# Mutating a Minibinder Against a Sulfobacillus Acyl-CoA Thioesterase

Target, acyl-CoA thioesterase from Sulfobacillus: MVFQGYDTVMFGDVDASGIGHFAHQVRFIERAEFLFMKHIHLNPRDWFLENYLFPRVKLEVEYLSPLHFADEMRMDVQVGHLGNTSYSLVVEVMNLSTQMTAMSCRVVIVVVDPATQRPVPLPSALRRALEPYLLSSENE

Starting minibinder, 69 residues: SETFDINADMTPDEIYDEMERIMEEYPSKKYTFYFVPEGVEFGEDWAEDEDISEDIDFPEDFKLFFFPQ

Backbone model:
């Protein structure tokens, strides 16, 4: 499956010129991740997040076209891989105002036990929630 | 594409500013960033496997989390 989130480029997302700077566009990835986790019922206030840490260890990003203030965007989220202690999210941001892909991103996340400060196997509830969104070449 | 290691012991805002500085100094359409806590080694093969051993200690002050602490 693919999760689709929608948002609008706001003043807080752009520099003084009204253009989304490339570095600021990383925040769209965080927004897409938040909307996705909320959609699969892993809300930040959920007990689940109080029991684990989710450090990001790798980001691949490609900037393809600009996002300007007031542009409408669609954020497509899939799971890139499900590992033992890690997973990745694949995020594609479509600029709906221009009909162009704005950016493509892959972020690698590790699950860490705050009591030991060590990576742990993905909790079963997390793995099950992510599995339906696992990227498949057969769906393309 | 350009590949960079970023010291992950910094705050999220400091990491964000470092990424901006890198992108301005090394213009590209494609970047790979590794966020590595100071004094931590993920192993030579982790970037290919993208799994991190359960034996690796993450520092308590690692700042780049999916959600705020």
């Amino acid at each position: 499956m693919v999760f689709q989130g929608y948002d609008t480029v706001m003043f807080g997302d752009v520099d003084a010129s009204g253009i989304g700077h490339f570095a600021h566009q990383v925040r769209f990835i965080e927004r897409a991740e938040f909307l996705f986790m909320k959609h699969i019922h892993l809300n930040p206030r959920d007990w689940f997040l109080e029991n684990y840490l989710f450090p990001r260890v790798k980001l691949e990003v490609e900037y393809l076209s600009p996002l300007h203030f007031a542009d409408e965007m669609r954020m497509d989220v899939q799971v890139g891989h499900l590992g033992n202690t890690s997973y990745s999210l694949v995020v594609e941001v479509m600029n709906l105002s221009t009909q162009m892909t704005a950016m493509s991103c892959r972020v690698v996340i590790v699950v860490v036990d705050p009591a030991t400060q060590r990576p742990v196997p993905l909790p079963s509830a997390l793995r099950r929630a992510l599995e339906p969104y696992l990227l498949s070449s057969e769906n393309e | 594409s350009e590949t960079f290691d970023i010291n992950a012991d910094m705050t999220p805002d400091e990491i964000y500013d470092e990424m901006e500085r890198i992108m301005e100094e090394y213009p590209s359409k494609k970047y790979t960033f590794y966020f590595v806590p100071e004094g931590v080694e993920f192993g030579e093969d982790w970037a290919e496997d993208e799994d991190i051993s359960e034996d690796i200690d993450f520092p308590e002050d690692f700042k780049l989390f999916f959600f705020p602490q």

The site centered on the target strand running from V57 to Y63, which paired with strand 2 of the binder through backbone hydrogen bonds. Binder helix 1 lay against the target helix carrying F22, A23 and R27. A long binder loop reached the target turn at G83 to S86 and a nonpolar patch formed by target P55, V57, V110, V112 and P119.

All structures were predicted, and each effect on binding was computed from them rather than measured.

## Round 1: F35->H and A47->L

With F35->H in strand 2 and A47->L in the long loop, the design ranked far lower than the starting sequence. F35 had rested against target R56 through L59, whereas H35 kept only the packing and backbone hydrogen bond with V57, and the binder shifted. Position 47 only grazed target K58 in either form, so the smaller, more polar ring at 35 was the likelier cause.

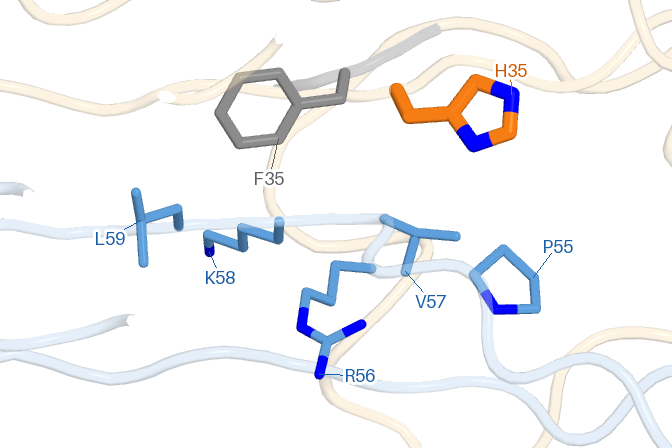
F35->H beside target P55 to L59, with the old side chain gray, the new one orange and the target residues blue. These views use one predicted model apiece and draw its polar contacts as dashes; the text follows the consensus of the predictions, so the two can differ.

## Round 2: E54->H and F58->Y

Predicted affinity decreased with the loop mutations E54->H and F58->Y. H54 exchanged contact with target P121 for hydrogen bonds to T85 and R118. Y58 retained the phenylalanine's contacts and added target V110, but the binder moved, and its F35 lost target K58 and L59. A hydroxyl may suit the nonpolar patch poorly, although either mutation could have been responsible.

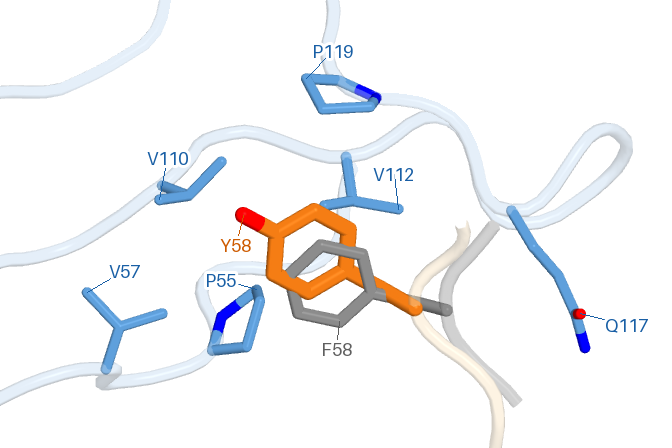
F58->Y among target P55, V57, V110, V112, Q117 and P119.

## Round 3: K29->R and Y31->N

The variant carrying K29->R, just before strand 2, and Y31->N, within it, was predicted to bind better. Both positions kept their backbone hydrogen bonds, to target Y63 and V61 respectively, so local contacts did not explain the gain. Farther away, binder D13 gained a hydrogen bond to target R27 and binder Y16 met target E30, perhaps reflecting a better-seated helix. This design became the parent sequence.

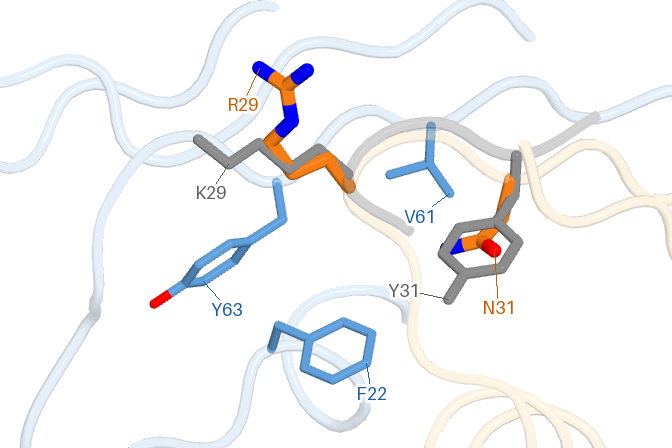
Y31->N and K29->R near target F22, V61 and Y63.

## Round 4: P27->E and R29->N

Introducing P27->E and R29->N before strand 2 was computed to be unfavorable. The proline had brushed target F22, while the glutamate found no lasting partner. N29 added a hydrogen bond to the backbone of target Y63, but helix 1 lost hydrogen bonds to target H24 and R27. Replacing a rigid proline may have loosened the link between helix and strand.

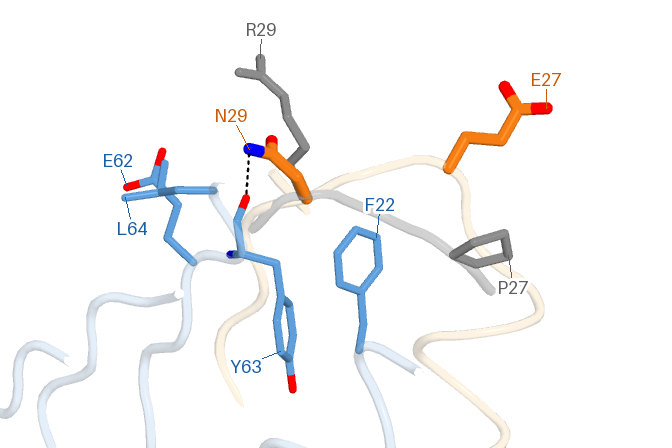
R29->N and P27->E with target F22, E62, Y63 and L64.

## Round 5: Y16->L and N31->A

Y16->L in helix 1, together with N31->A in strand 2, sharply decreased predicted affinity. The tyrosine had lain against target V26, R27 and E30 and hydrogen-bonded to target R56; the shorter leucine reached only V26 and R27. Because A31 preserved the backbone bond to target V61, the missing tyrosine was the more evident explanation.

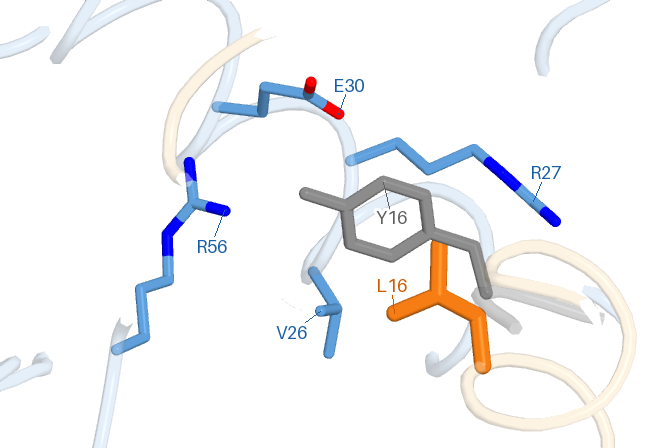
Y16->L beside target V26, R27, E30 and R56.

## Round 6: D51->L and I56->E

The loop mutations D51->L and I56->E ranked far lower than the parent sequence. D51 had hydrogen-bonded to the backbone of target N84, T85 and S86, a role that a leucine side chain cannot fill, while I56 had made only glancing contacts. The variant could not be placed reliably on the target, so its new contacts were unknown.

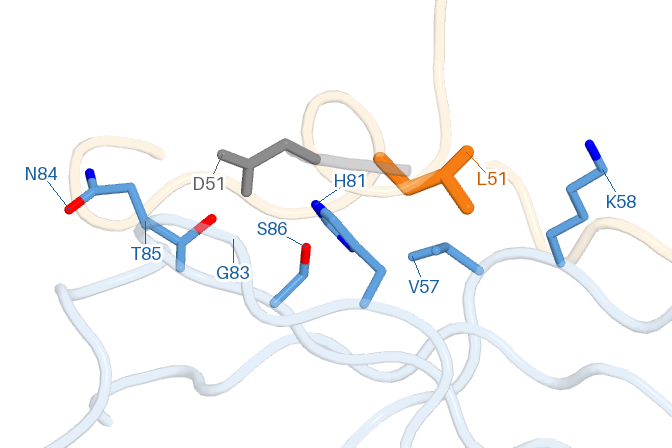
D51->L, with the variant laid onto the earlier design's pose, near target H81 and G83 to S86.

## Round 7: D55->E and D57->P

Predicted affinity increased with D55->E and D57->P in the long loop. Position 55 remained at the fringe of target R118, and P57 gave up a salt bridge to that arginine. A backbone hydrogen bond to target S86 passed from binder E50 to binder I52. Proline restricts the backbone and may have steadied the loop, but neither mutation was tested alone. Both were carried into the new parent sequence.

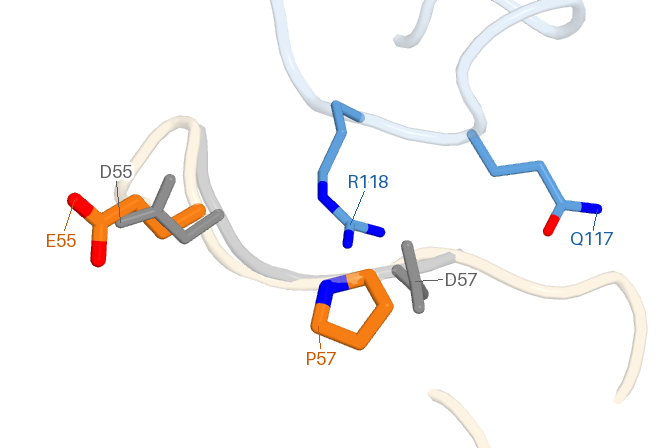
D57->P and D55->E beside target Q117 and R118.

## Round 8: Y16->F and I56->E

A design combining Y16->F in the helix with I56->E in the loop was predicted to bind much worse. F16 still met target V26, R27 and E30, and position 56 stayed peripheral, yet binder D13 and E20 each lost a contact with target R27. Either the missing hydroxyl or the new loop charge could have disturbed the fit.

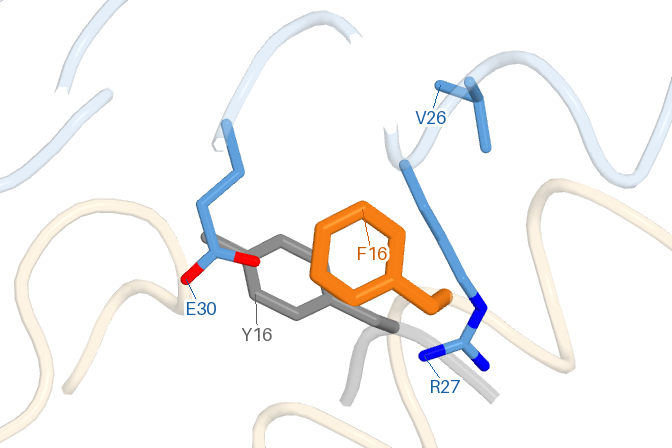
Y16->F against target V26, R27 and E30.

## Round 9: Y16->F and E48->Q

Paired with the loop mutation E48->Q, Y16->F ranked lower than the parent sequence. The ring again kept its neighbors, and neither residue at 48 engaged the target consistently. Binder E50 lost contacts with target S88, R106 and V108, which may have mattered, although nothing at the mutated positions accounted for it.

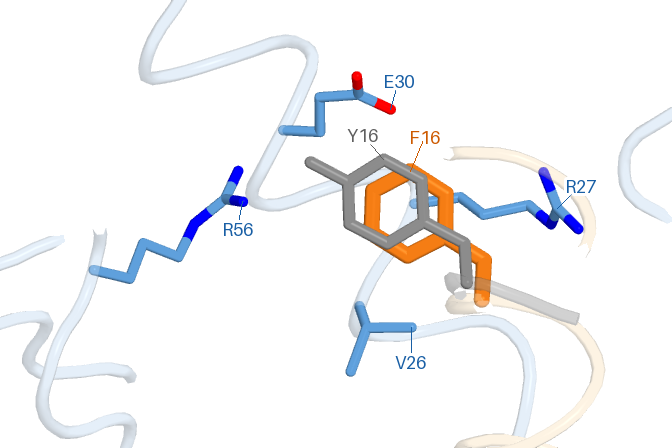
Y16->F with target V26, R27, E30 and R56.

## Round 10: D49->L and E60->K

The binder loop mutations D49->L and E60->K were computed to be unfavorable. Position 49 went from skimming target H81 to skimming target V57, and position 60 had no stable partner before or after. Binder W46 and E50 lost their hydrogen bonds to target V57 and S88, respectively, suggesting an indirect effect on loop shape.

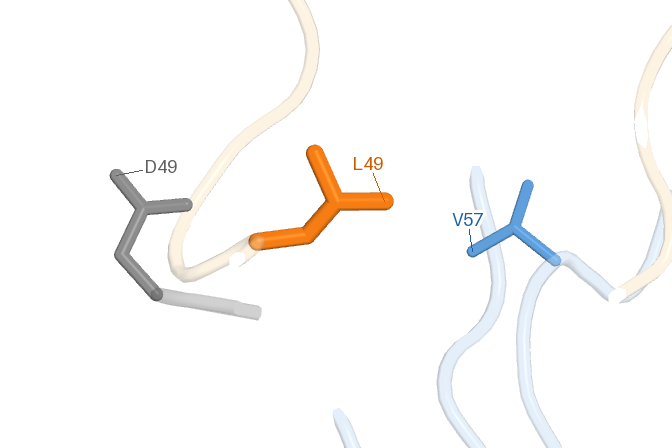
D49->L near target V57.

## Round 11: E20->M and E50->F

E20->M in the helix and E50->F in the loop together decreased predicted affinity. M20 touched only target A23, forfeiting the salt bridge to R27. F50 stayed against target H81 and V108 and gained a backbone bond to S86, but lost the S88 hydrogen bond and R106 salt bridge. Nonpolar side chains were probably poor substitutes for carboxylates facing arginines.

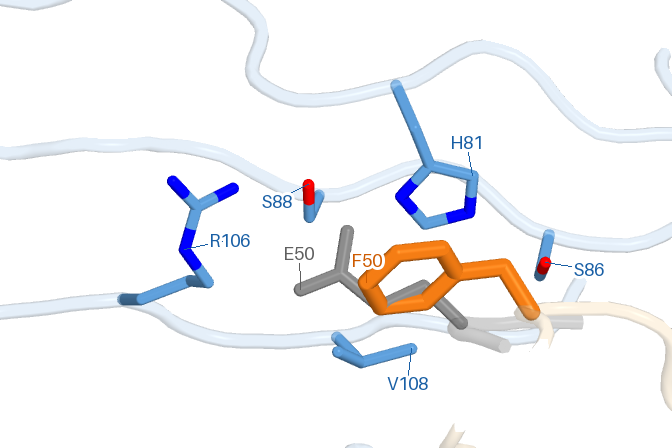
E50->F among target H81, S86, S88, R106 and V108.

## Round 12: D17->E and D51->L

The binder was predicted to bind far worse after D17->E in the helix and D51->L in the loop. Despite keeping its charge, E17 lost the salt bridge to target R27. L51 settled against target V108, with none of the aspartate's hydrogen bonds to the turn. Two polar attachments had disappeared, and both may have contributed.

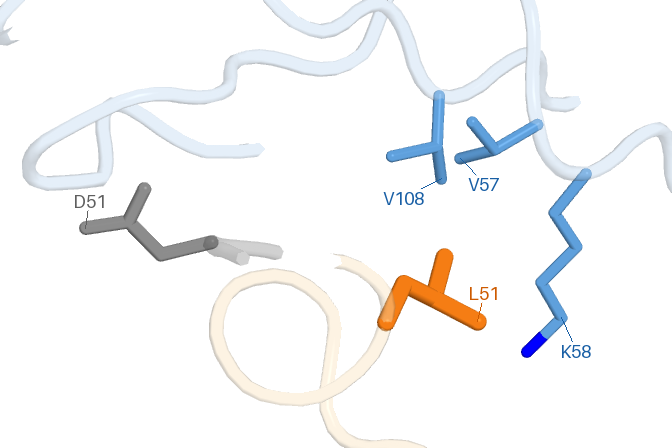
D51->L, with the old binder laid onto the new pose, near target V57, K58 and V108.

## Round 13: R29->N and K30->N

At the entrance to strand 2, R29->N and K30->N were computed to be strongly unfavorable. N29 maintained the backbone bond to target Y63, but N30 scarcely reached target E62, against which the lysine had rested. A long, positive side chain plausibly suited that acidic neighbor, although R29->N had also been part of the lower-ranked pair in round 4.

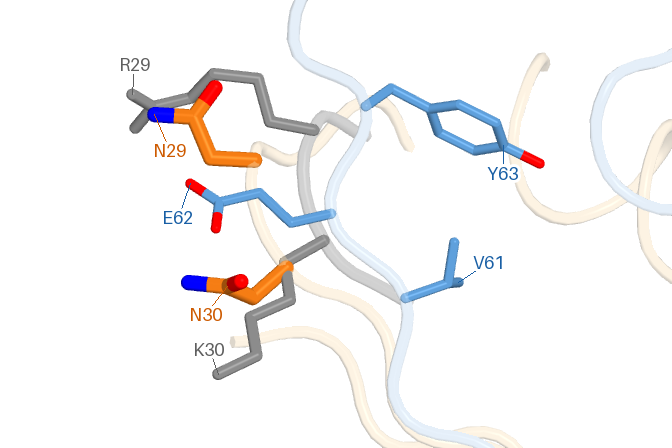
R29->N and K30->N alongside target V61, E62 and Y63.

## Round 14: P27->M and D51->H

A large decrease in predicted affinity followed the loop mutations P27->M and D51->H. Position 27 moved from target F22 to Y63, and H51 had no sustained contact with the target. Like leucine, histidine appeared unable to replace a compact carboxylate at the turn, though removing the proline may have added to the cost.

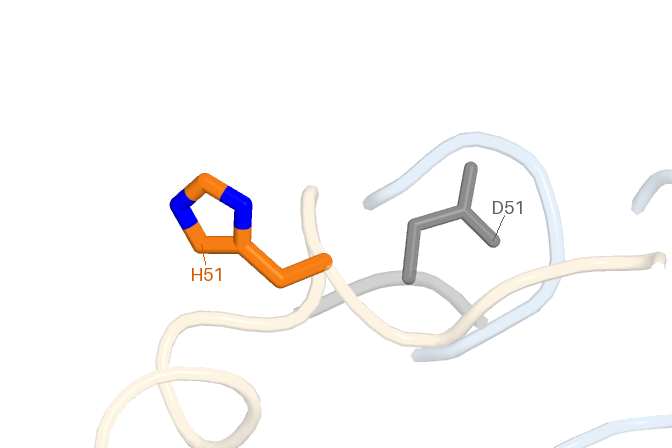
D51->H, with the old binder laid onto the new pose and no target residue close enough to be drawn.

## Round 15: N31->K and D49->S

The design with N31->K in strand 2 and D49->S in the loop ranked lower. K31 held the backbone bond to target V61, and S49 lost only a marginal contact with target H81. These small changes left the result unexplained, though binder D13 and E20 also lost contacts with target R27.

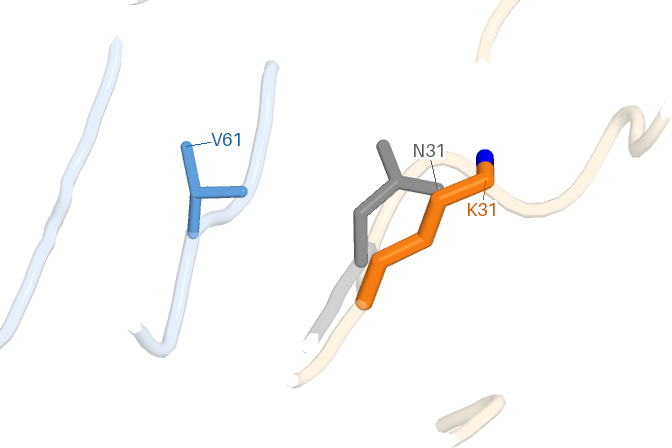
N31->K opposite target V61.

## Round 16: F35->M and W46->F

F35->M in strand 2 and W46->F in the loop greatly decreased predicted affinity. M35 preserved the existing contacts and added target K58. F46 still touched target V57 but, lacking the indole NH, no longer hydrogen-bonded to its backbone, and binder E50 lost target S88 and R106. The original aromatic pair may have braced the loop.

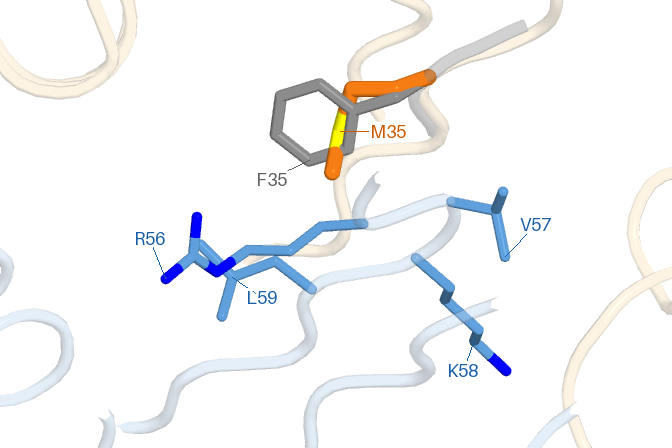
F35->M beside target R56, V57, K58 and L59.

## Round 17: Y16->F and K30->E

Combining Y16->F in the helix with K30->E in strand 2 was computed to be highly unfavorable. F16 packed as the tyrosine had, while E30 placed a negative charge next to target E62. Repulsion was a reasonable explanation, but its effect could not be separated from that of Y16->F.

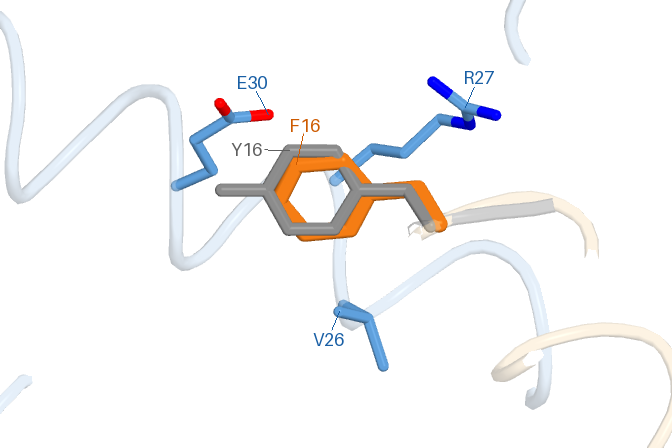
Y16->F next to target V26, R27 and E30.

## Round 18: M19->S and I52->H

With M19->S in the helix and I52->H in the loop, the design ranked far below the parent sequence. M19 had covered target V26, and I52 had nestled against target V57 and V110 while its backbone bonded to T85 and S86. Polar replacements probably suited these valines poorly, but the variant's placement was too uncertain to assign contacts.

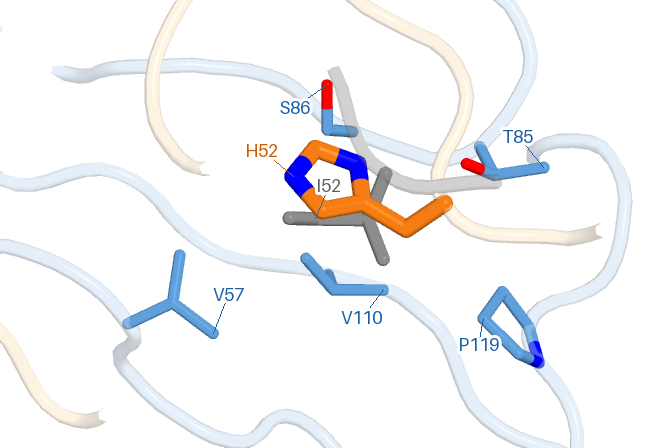
I52->H with target V57, T85, S86, V110 and P119.

## The resulting design

The best design came from round 7. It carried K29->R, Y31->N, D55->E and D57->P, ranked far higher than the start and had a confidently predicted interface.

Final sequence: SETFDINADMTPDEIYDEMERIMEEYPSRKNTFYFVPEGVEFGEDWAEDEDISEEIPFPEDFKLFFFPQ

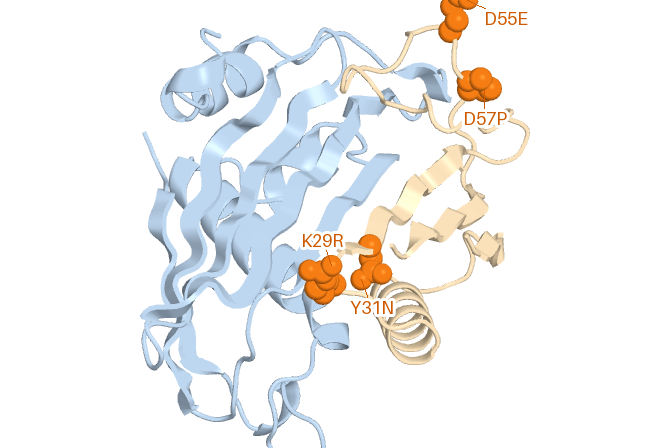
The whole final complex, with the target pale blue, the binder pale orange and the side chains that differ from the start as orange spheres.

## What the target wanted from a binder

The predictions favored a strand paired with target Y63, V61, L59 and V57 through the backbone of binder positions 29, 31, 33 and 35, with lysine at 30 beside target E62 and phenylalanine at 35. In helix 1, they favored tyrosine at 16 and methionine at 19 over target V26, and the acidic binder residues D13, D17 and E20 around target R27.

In the long loop, the preferred design had W46 bonding to the backbone of target V57, E50 facing target S88 and R106, and D51 gripping the target turn at N84 to S86. Binder I52 and F58 supplied nonpolar side chains for the patch around target V57 and V110.

Because mutations came in pairs, these individual preferences remained inferences. Gains arose where side chains made little direct contact or were peripheral, with R29 and N31, then E55 and P57, although other peripheral changes ranked lower. The predictions argued against replacing binder Y16, P27, F35 or D51, putting polar groups on the target's valines, removing the acidic partners of target R27 and R106, or bringing a negative charge up to target E62.